The target is the MJ0042 family finger-like domain-containing protein from Variovorax.

Target sequence: MALEKMLEVLRERLDVEKARDSQKAVWQAFWNEAQKESGKPIPCPFCFVHTNQVNRIIPLPNEGKVARGRCEVCRNEYRWPDADA

Starting nanobody, numbered sequentially: QVQLQESGGGLVQAGGSLRLSCAASGSTFNIFYTGWYRQAPGKEREFVAAILRSGLTVYADSVKGRFTISRDNAKNTVYLQMNSLKPEDTAVYYCAVDLLDPSGEEYWGQGTQVTVSS

A model of the two together, with the target as the first chain:
């Protein structure tokens, strides 16, 4: 599923940014909340690890079967496969 | 350095309530977030709830609607109000703080036992 691939990419970014297991658990809780509650932000992993903020990733137009999102604050872009888009 | 002292655990019947406290002392102004975690016998430690420096809160699905995390900045204390307790909430509850420093250390309390009898 596209959301599973998005989650995988965002969790990899937490690892790249050297998040501890406890930080990843808190970030994951915000991700889970975003899946269940309309209007809750999908949290930028970079901002969460480095700035103590839950900042929204905004969707960008796909490039073919590659989905894209950008954090509205730090402007980091994230890309994941989205064959079902 | 930050030191954490948990309190408020105990034995309670199912459907009851408890309030846990996590009092922080030391260099507390750099606390990034305070979280509650729990570990039941034979299980891995799991996330329960967190409150960020901004005041934003988040909960594990298993406790949402029953538990409330809050903070008293004047007392450097974070609370976990646990209502409608179930036997599966039985665990040692730990508070932990993470500091704003990017190289930051994580500090844990020693834990407080919560036992919910049926």

All structures and binding effects here are computed estimates, untested by experiment.

## Trial 1: L56Y/V58T

In the binder's CDR2, Leu56 rests against the target's Phe30 and Val54, and Val58 against Ala29 and Phe30. Does L56Y/V58T make the binder less sticky?

Yes, much less, by prediction. No reliable pose emerges, so we can only suspect that this greasy patch dislikes added bulk or polarity.

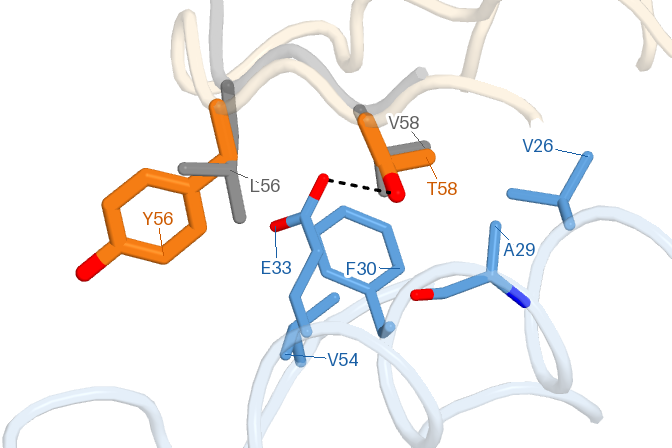
L56Y/V58T near target Ala29, Phe30 and Val54, with old side chains gray, new ones orange and target residues blue. Only one of the repeated predictions is pictured each time, with dashes for its possible hydrogen bonds; some don't hold up in repeat predictions, and the text doesn't count them.

## Trial 2: R53N/L56M/V58S

R53N/L56M/V58S changes the same pair plus Arg53, which grazes the target's Asn52. Does predicted binding go up, down or stay flat?

Down. Asn53 finds no stable partner, Met56 trades target Val54 for Lys40 and Pro41, and Ser58 hydrogen-bonds to Ala29 and Glu33. Binder Tyr33 loses target Gln23, suggesting an unfavorable shift in the fit.

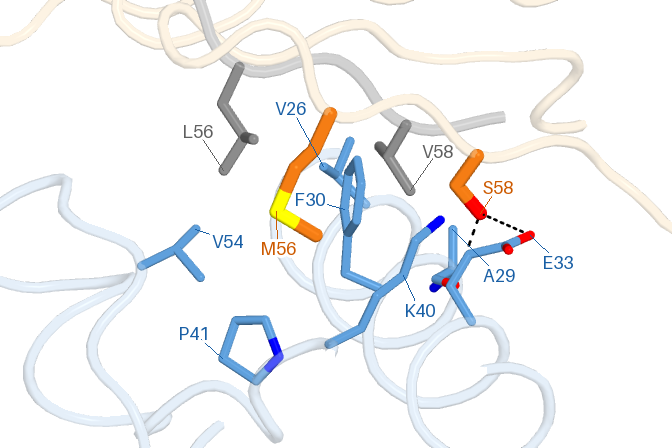
L56M/V58S near target Ala29, Phe30 and Glu33.

## Trial 3: F32Y/E106T

CDR1's Phe32 touches the target's Thr51 and Asn52, while CDR3's Glu106 lies against Arg20 and hydrogen-bonds to Ser22. Does F32Y/E106T outperform the best design so far, still the starting one?

No, they are predicted to bind alike. Tyr32 keeps only Asn52, while Thr106 hydrogen-bonds to Arg20 and Ser22, so gains and losses may cancel.

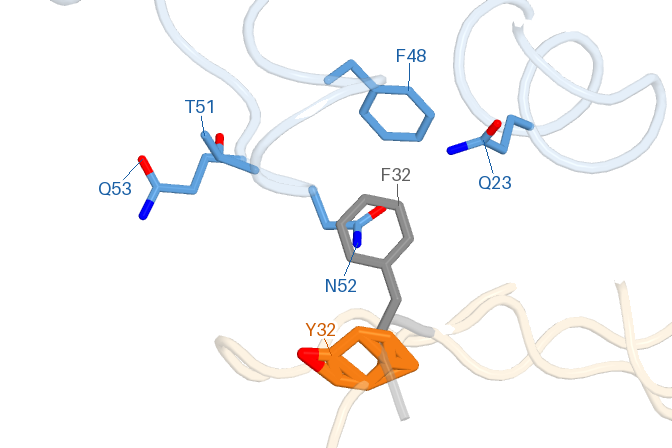
F32Y near target Thr51 and Asn52.

## Trial 4: Y33L/G104P

CDR1's Tyr33 touches the target's Val26 and hydrogen-bonds to the Gln23 backbone. CDR3's Gly104 bonds through its own backbone to Arg20. Is the Y33L/G104P variant less sticky?

No, it is predicted to be stickier and becomes the best design so far. Leu33 nestles against target Val26, Phe48 and Asn52, while Pro104 only brushes Arg20. Binder Leu52 also reaches Phe48. Better hydrophobic packing probably outweighs the lost hydrogen bonds, though either replacement could be responsible.

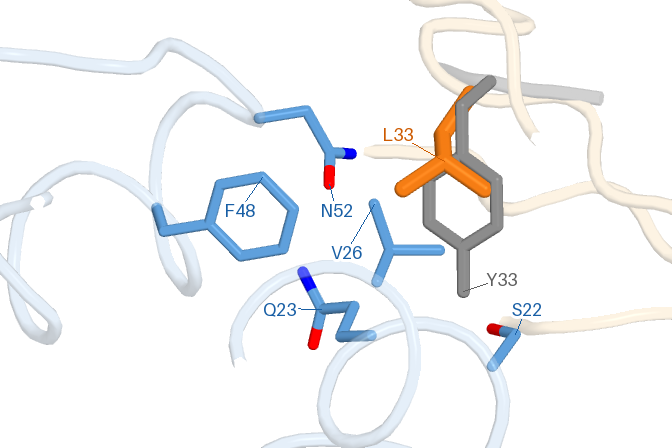
Y33L near target Gln23, Val26 and Phe48.

## Trial 5: F32L/L33E

F32L/L33E replaces that new leucine and its neighbor Phe32, which leans on the target's Asn52. Up, down or flat?

Flat, in the model. Leu32 keeps Asn52, but Glu33 of the binder touches only target Val26. The contacts do not explain why losing Phe48 costs so little.

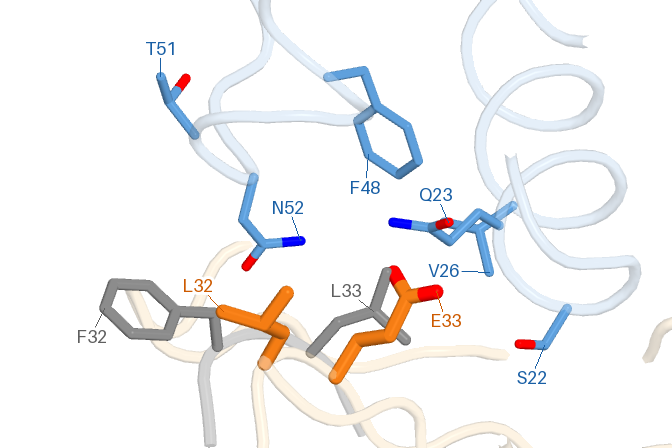
F32L/L33E near target Val26, Phe48 and Asn52.

## Trial 6: F32V/L100T

Phe32 still meets the target's Asn52, and CDR3's Leu100 covers His50 and Thr51. Does F32V/L100T beat the best design so far?

No, predicted binding is similar. Val32 retains Asn52 and Thr100 merely skims His50, so neither large hydrophobic side chain seems essential.

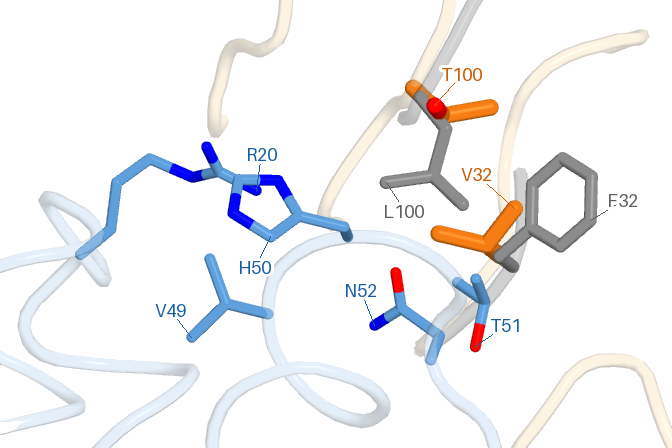
F32V/L100T near target His50, Thr51 and Asn52.

## Trial 7: L33K/D98S

Leu33 sits against the target's Val26 and Phe48. CDR3's Asp98 forms a salt bridge with Arg20 and hydrogen bonds with Ser22 and Asn52. Does L33K/D98S reduce stickiness?

Yes, the predicted drop is large, and no dependable pose remains. Removing Arg20's partner while putting a positive charge beside hydrophobic residues is a plausible cause.

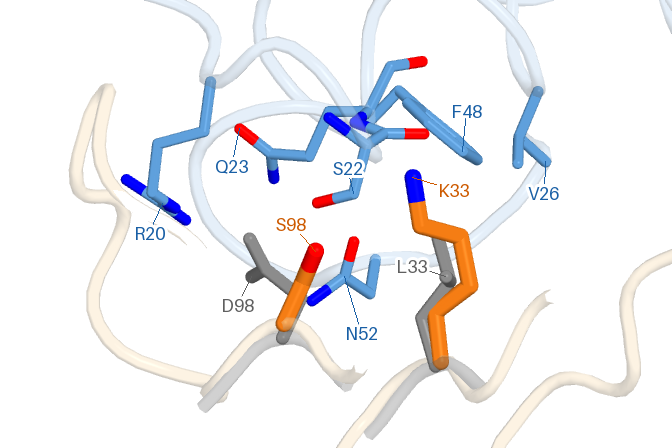
L33K/D98S laid onto the earlier design's pose, near target Arg20, Val26 and Phe48.

## Trial 8: F32H/L33I/E106W

F32H/L33I/E106W alters the CDR1 pair facing the target's Val26, Phe48 and Asn52, plus Glu106, which touches Arg20 and hydrogen-bonds to Asp21 and Ser22. Which way does predicted binding move?

Down. His32 keeps Asn52, Ile33 loses Val26, and Trp106 holds only Ser22. Branching at 33 or a bulky ring at this polar edge may spoil the fit.

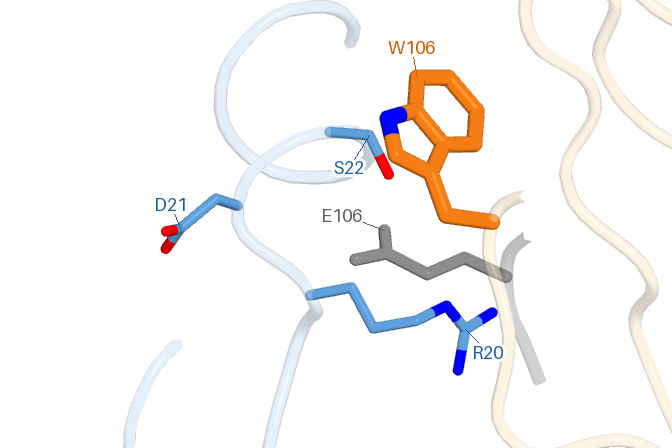
E106W near target Arg20, Asp21 and Ser22.

## Trial 9: L100Q

Leu100 lies on the target's His50 and Thr51. Does L100Q outperform the best design so far?

Yes, it is predicted to bind better, and we carry it forward. Gln100 stays on Thr51 and hydrogen-bonds to the backbone of target Val49. This lone replacement earns the credit, probably because its long amide reaches backbone groups that leucine cannot bond with.

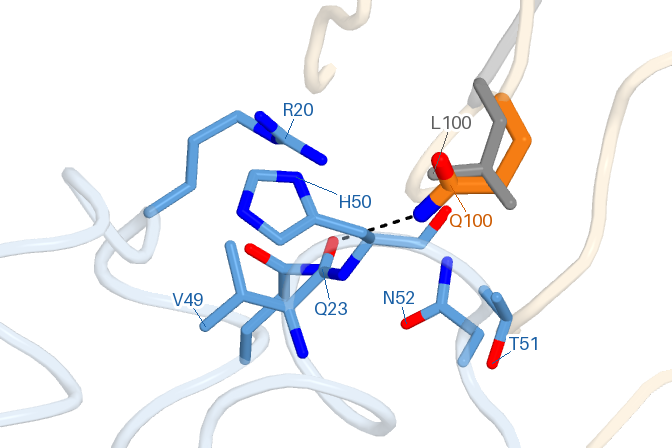
L100Q near target Val49, His50 and Thr51.

## Trial 10: L56R/E105K/E106D

Leu56 contacts the target's Phe30 and Val54, Glu105 grazes Arg20, and Glu106 spans Arg20 to Ser22. Does L56R/E105K/E106D make the binder less sticky?

No, it is modeled as about equally sticky. Arg56 keeps Phe30, perhaps through its hydrocarbon stem, and Asp106 still bonds to Ser22. Lys105 hardly meets the target, which may be why the reversed charge is tolerated.

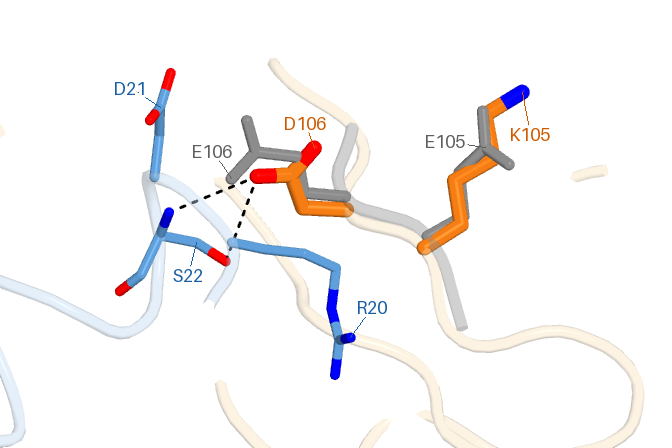
E105K/E106D near target Arg20, Asp21 and Ser22.

## Trial 11: L52I/V58F/E105D

The binder's Leu52 presses on target Phe30 and Phe48, Val58 on Ala29 and Phe30, and Glu105 brushes Arg20. With L52I/V58F/E105D, is it up, down or flat?

Sharply down, by prediction. Ile52 loses both aromatic partners, Phe58 leaves Ala29 for Val26 and Val54 while keeping Phe30, and Asp105 stays peripheral. Shape apparently matters here as well as greasiness.

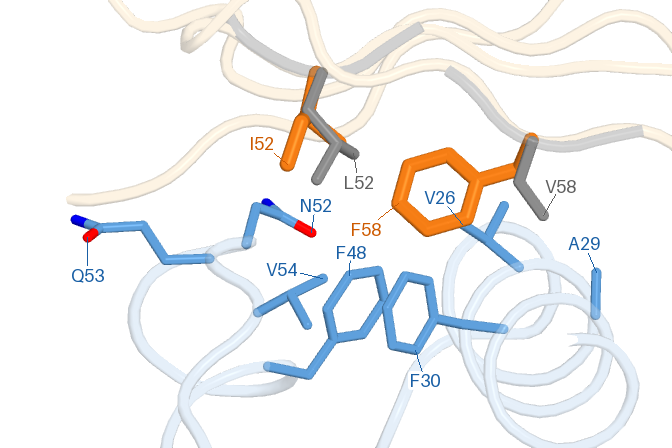
L52I/V58F near target Ala29, Phe30 and Phe48.

## Trial 12: E106D

Glu106 touches the target's Arg20 and bonds to Ser22, close to the like-charged Asp21. Does E106D alone outperform the best design so far?

No, it is predicted to underperform. Asp106 gains a salt bridge with Arg20, but binder Leu33 loses Phe48 and Asn52, and Gln100 loses its Val49 bond. In this setting, the shorter side chain may pull the binder away from other contacts.

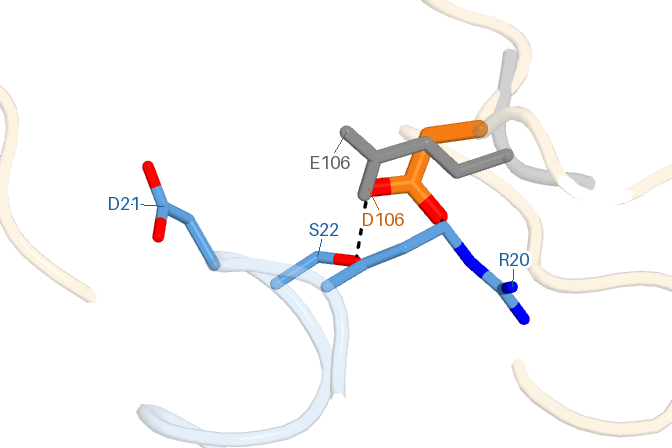
E106D near target Arg20, Asp21 and Ser22.

## Trial 13: F32L/L33F/L56Y

Phe32 meets the target's Asn52, Leu33 meets Val26, Phe48 and Asn52, and Leu56 meets Phe30 and Val54. Is F32L/L33F/L56Y less sticky?

Yes, far less in the model. Leu32 and Tyr56 keep their partners, but Phe33 swaps Phe48 for Ser22 and Gln23, and binder Asp98 and Gln100 lose hydrogen bonds. The new rings may be too bulky for this surface.

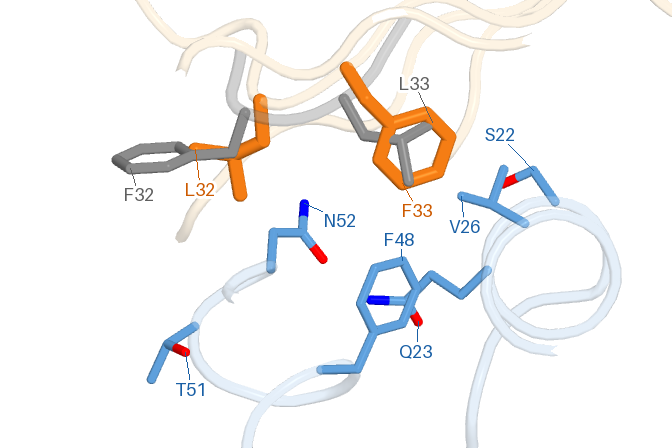
F32L/L33F near target Gln23, Val26 and Phe48.

## Trial 14: F32Y/A50L/V58Y

The binder's small Ala50 sits on target Val26, Val58 on Ala29 and Phe30, and Phe32 on Asn52. Where does F32Y/A50L/V58Y send predicted binding?

Far down, with no trustworthy pose. Tyr32 was tolerated earlier, so crowding against the target's helix at 50 or 58 is the likelier cause.

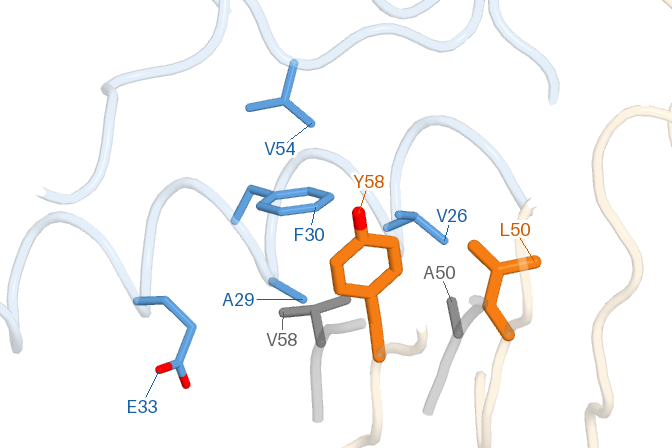
A50L/V58Y near target Val26, Ala29 and Phe30.

## Trial 15: A96S/D98Q/E106N

In CDR3, Ala96 skims the target's Ser22, Asp98 pairs with Arg20, and Glu106 touches both. Does A96S/D98Q/E106N beat the best design so far?

No, its predicted binding is much weaker. Ser96 has no steady partner, Gln98 holds only Gln23, and Asn106 only Ser22. Neutralizing both acids gives up their hold on Arg20, probably the main loss.

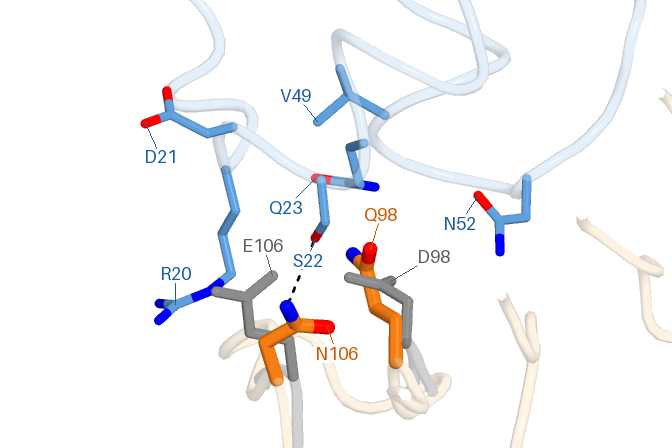
D98Q/E106N near target Arg20, Ser22 and Gln23.

## Trial 16: F32L/P104Y/E106D

Phe32 rests on the target's Asn52, Pro104 grazes Arg20, and Glu106 contacts Arg20 and Ser22. Does F32L/P104Y/E106D cost stickiness?

Yes, a great deal, by prediction. Leu32 keeps Asn52, Tyr104's backbone bonds to Arg20, and Asp106 forms a salt bridge there. Yet binder Leu33 and Leu52 both leave target Phe48, and the polar gains apparently cannot repay that.

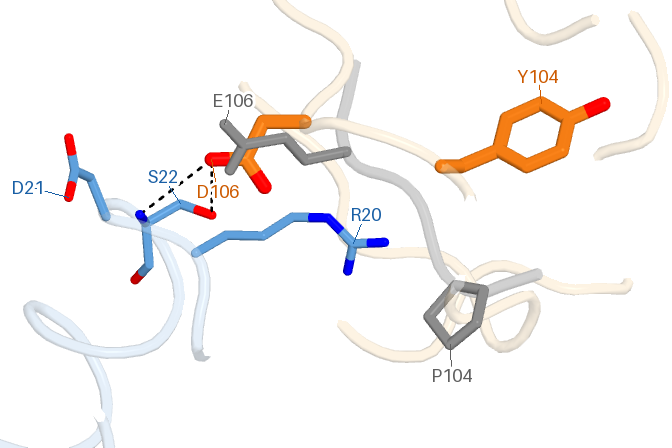
P104Y/E106D near target Arg20, Asp21 and Ser22.

## Trial 17: F32G/V58I/E106D

Again Phe32 touches the target's Asn52, Val58 touches Ala29 and Phe30, and Glu106 runs along Arg20 to Ser22. Is F32G/V58I/E106D up, down or flat?

Up, in the model, so it becomes the best design so far. Gly32 hardly touches Asn52, Ile58 extends to target Glu33, and Asp106 bonds to Asp21 and Ser22 while the Phe48 packing survives. Since E106D alone did worse, the gain probably depends on Gly32, Ile58 or the combination.

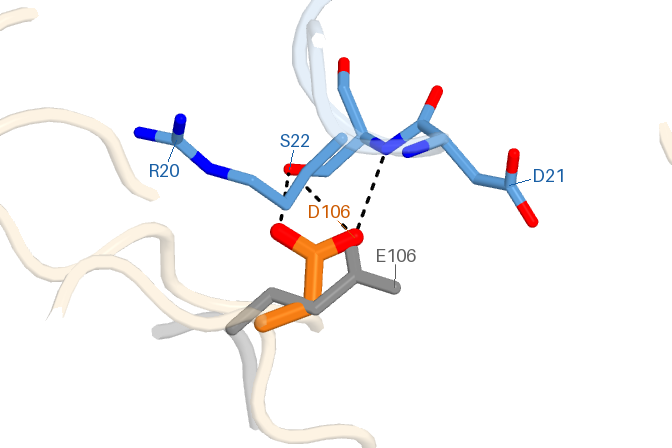
E106D near target Arg20, Asp21 and Ser22.

## What this target wants

The best design overall carries F32G/Y33L/V58I/L100Q/G104P/E106D and is predicted to bind far better than the starting one.

Final sequence: QVQLQESGGGLVQAGGSLRLSCAASGSTFNIGLTGWYRQAPGKEREFVAAILRSGLTIYADSVKGRFTISRDNAKNTVYLQMNSLKPEDTAVYYCAVDLQDPSPEDYWGQGTQVTVSS

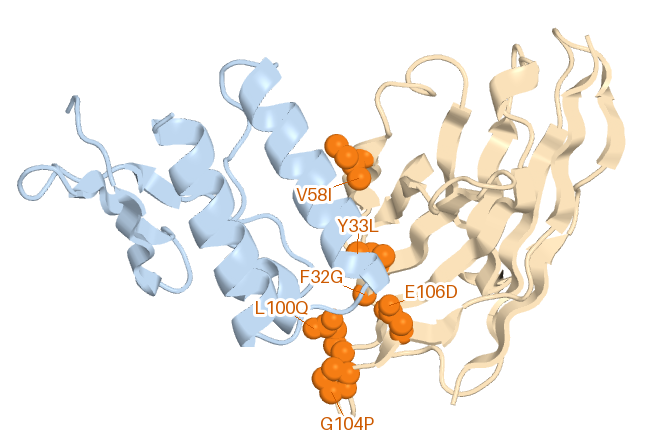
The final complex, with the target pale blue, the binder pale orange and side chains that differ from the start as orange spheres.

The predictions favor medium aliphatic side chains over the target's Val26, Ala29, Phe30 and Phe48: leucine at binder positions 33, 52 and 56 and isoleucine at 58, beside a small Ala50. In the binder's framework, Phe47 adds packing, Tyr37 and Trp108 meet target Ser22, and Asp61 pairs with Lys36.

At the polar edge, they favor Asp98 for the target's Arg20, a hydrogen-bonding side chain at binder position 106 for Ser22, and Gln100 for the backbone around Val49 to Thr51. Binder position 32 accepts many sizes.

They disfavor combinations that remove Asp98's charge, introduce aromatic rings at binder positions 56 or 58, or gain a salt bridge to Arg20 while losing the packing on the target's Phe48.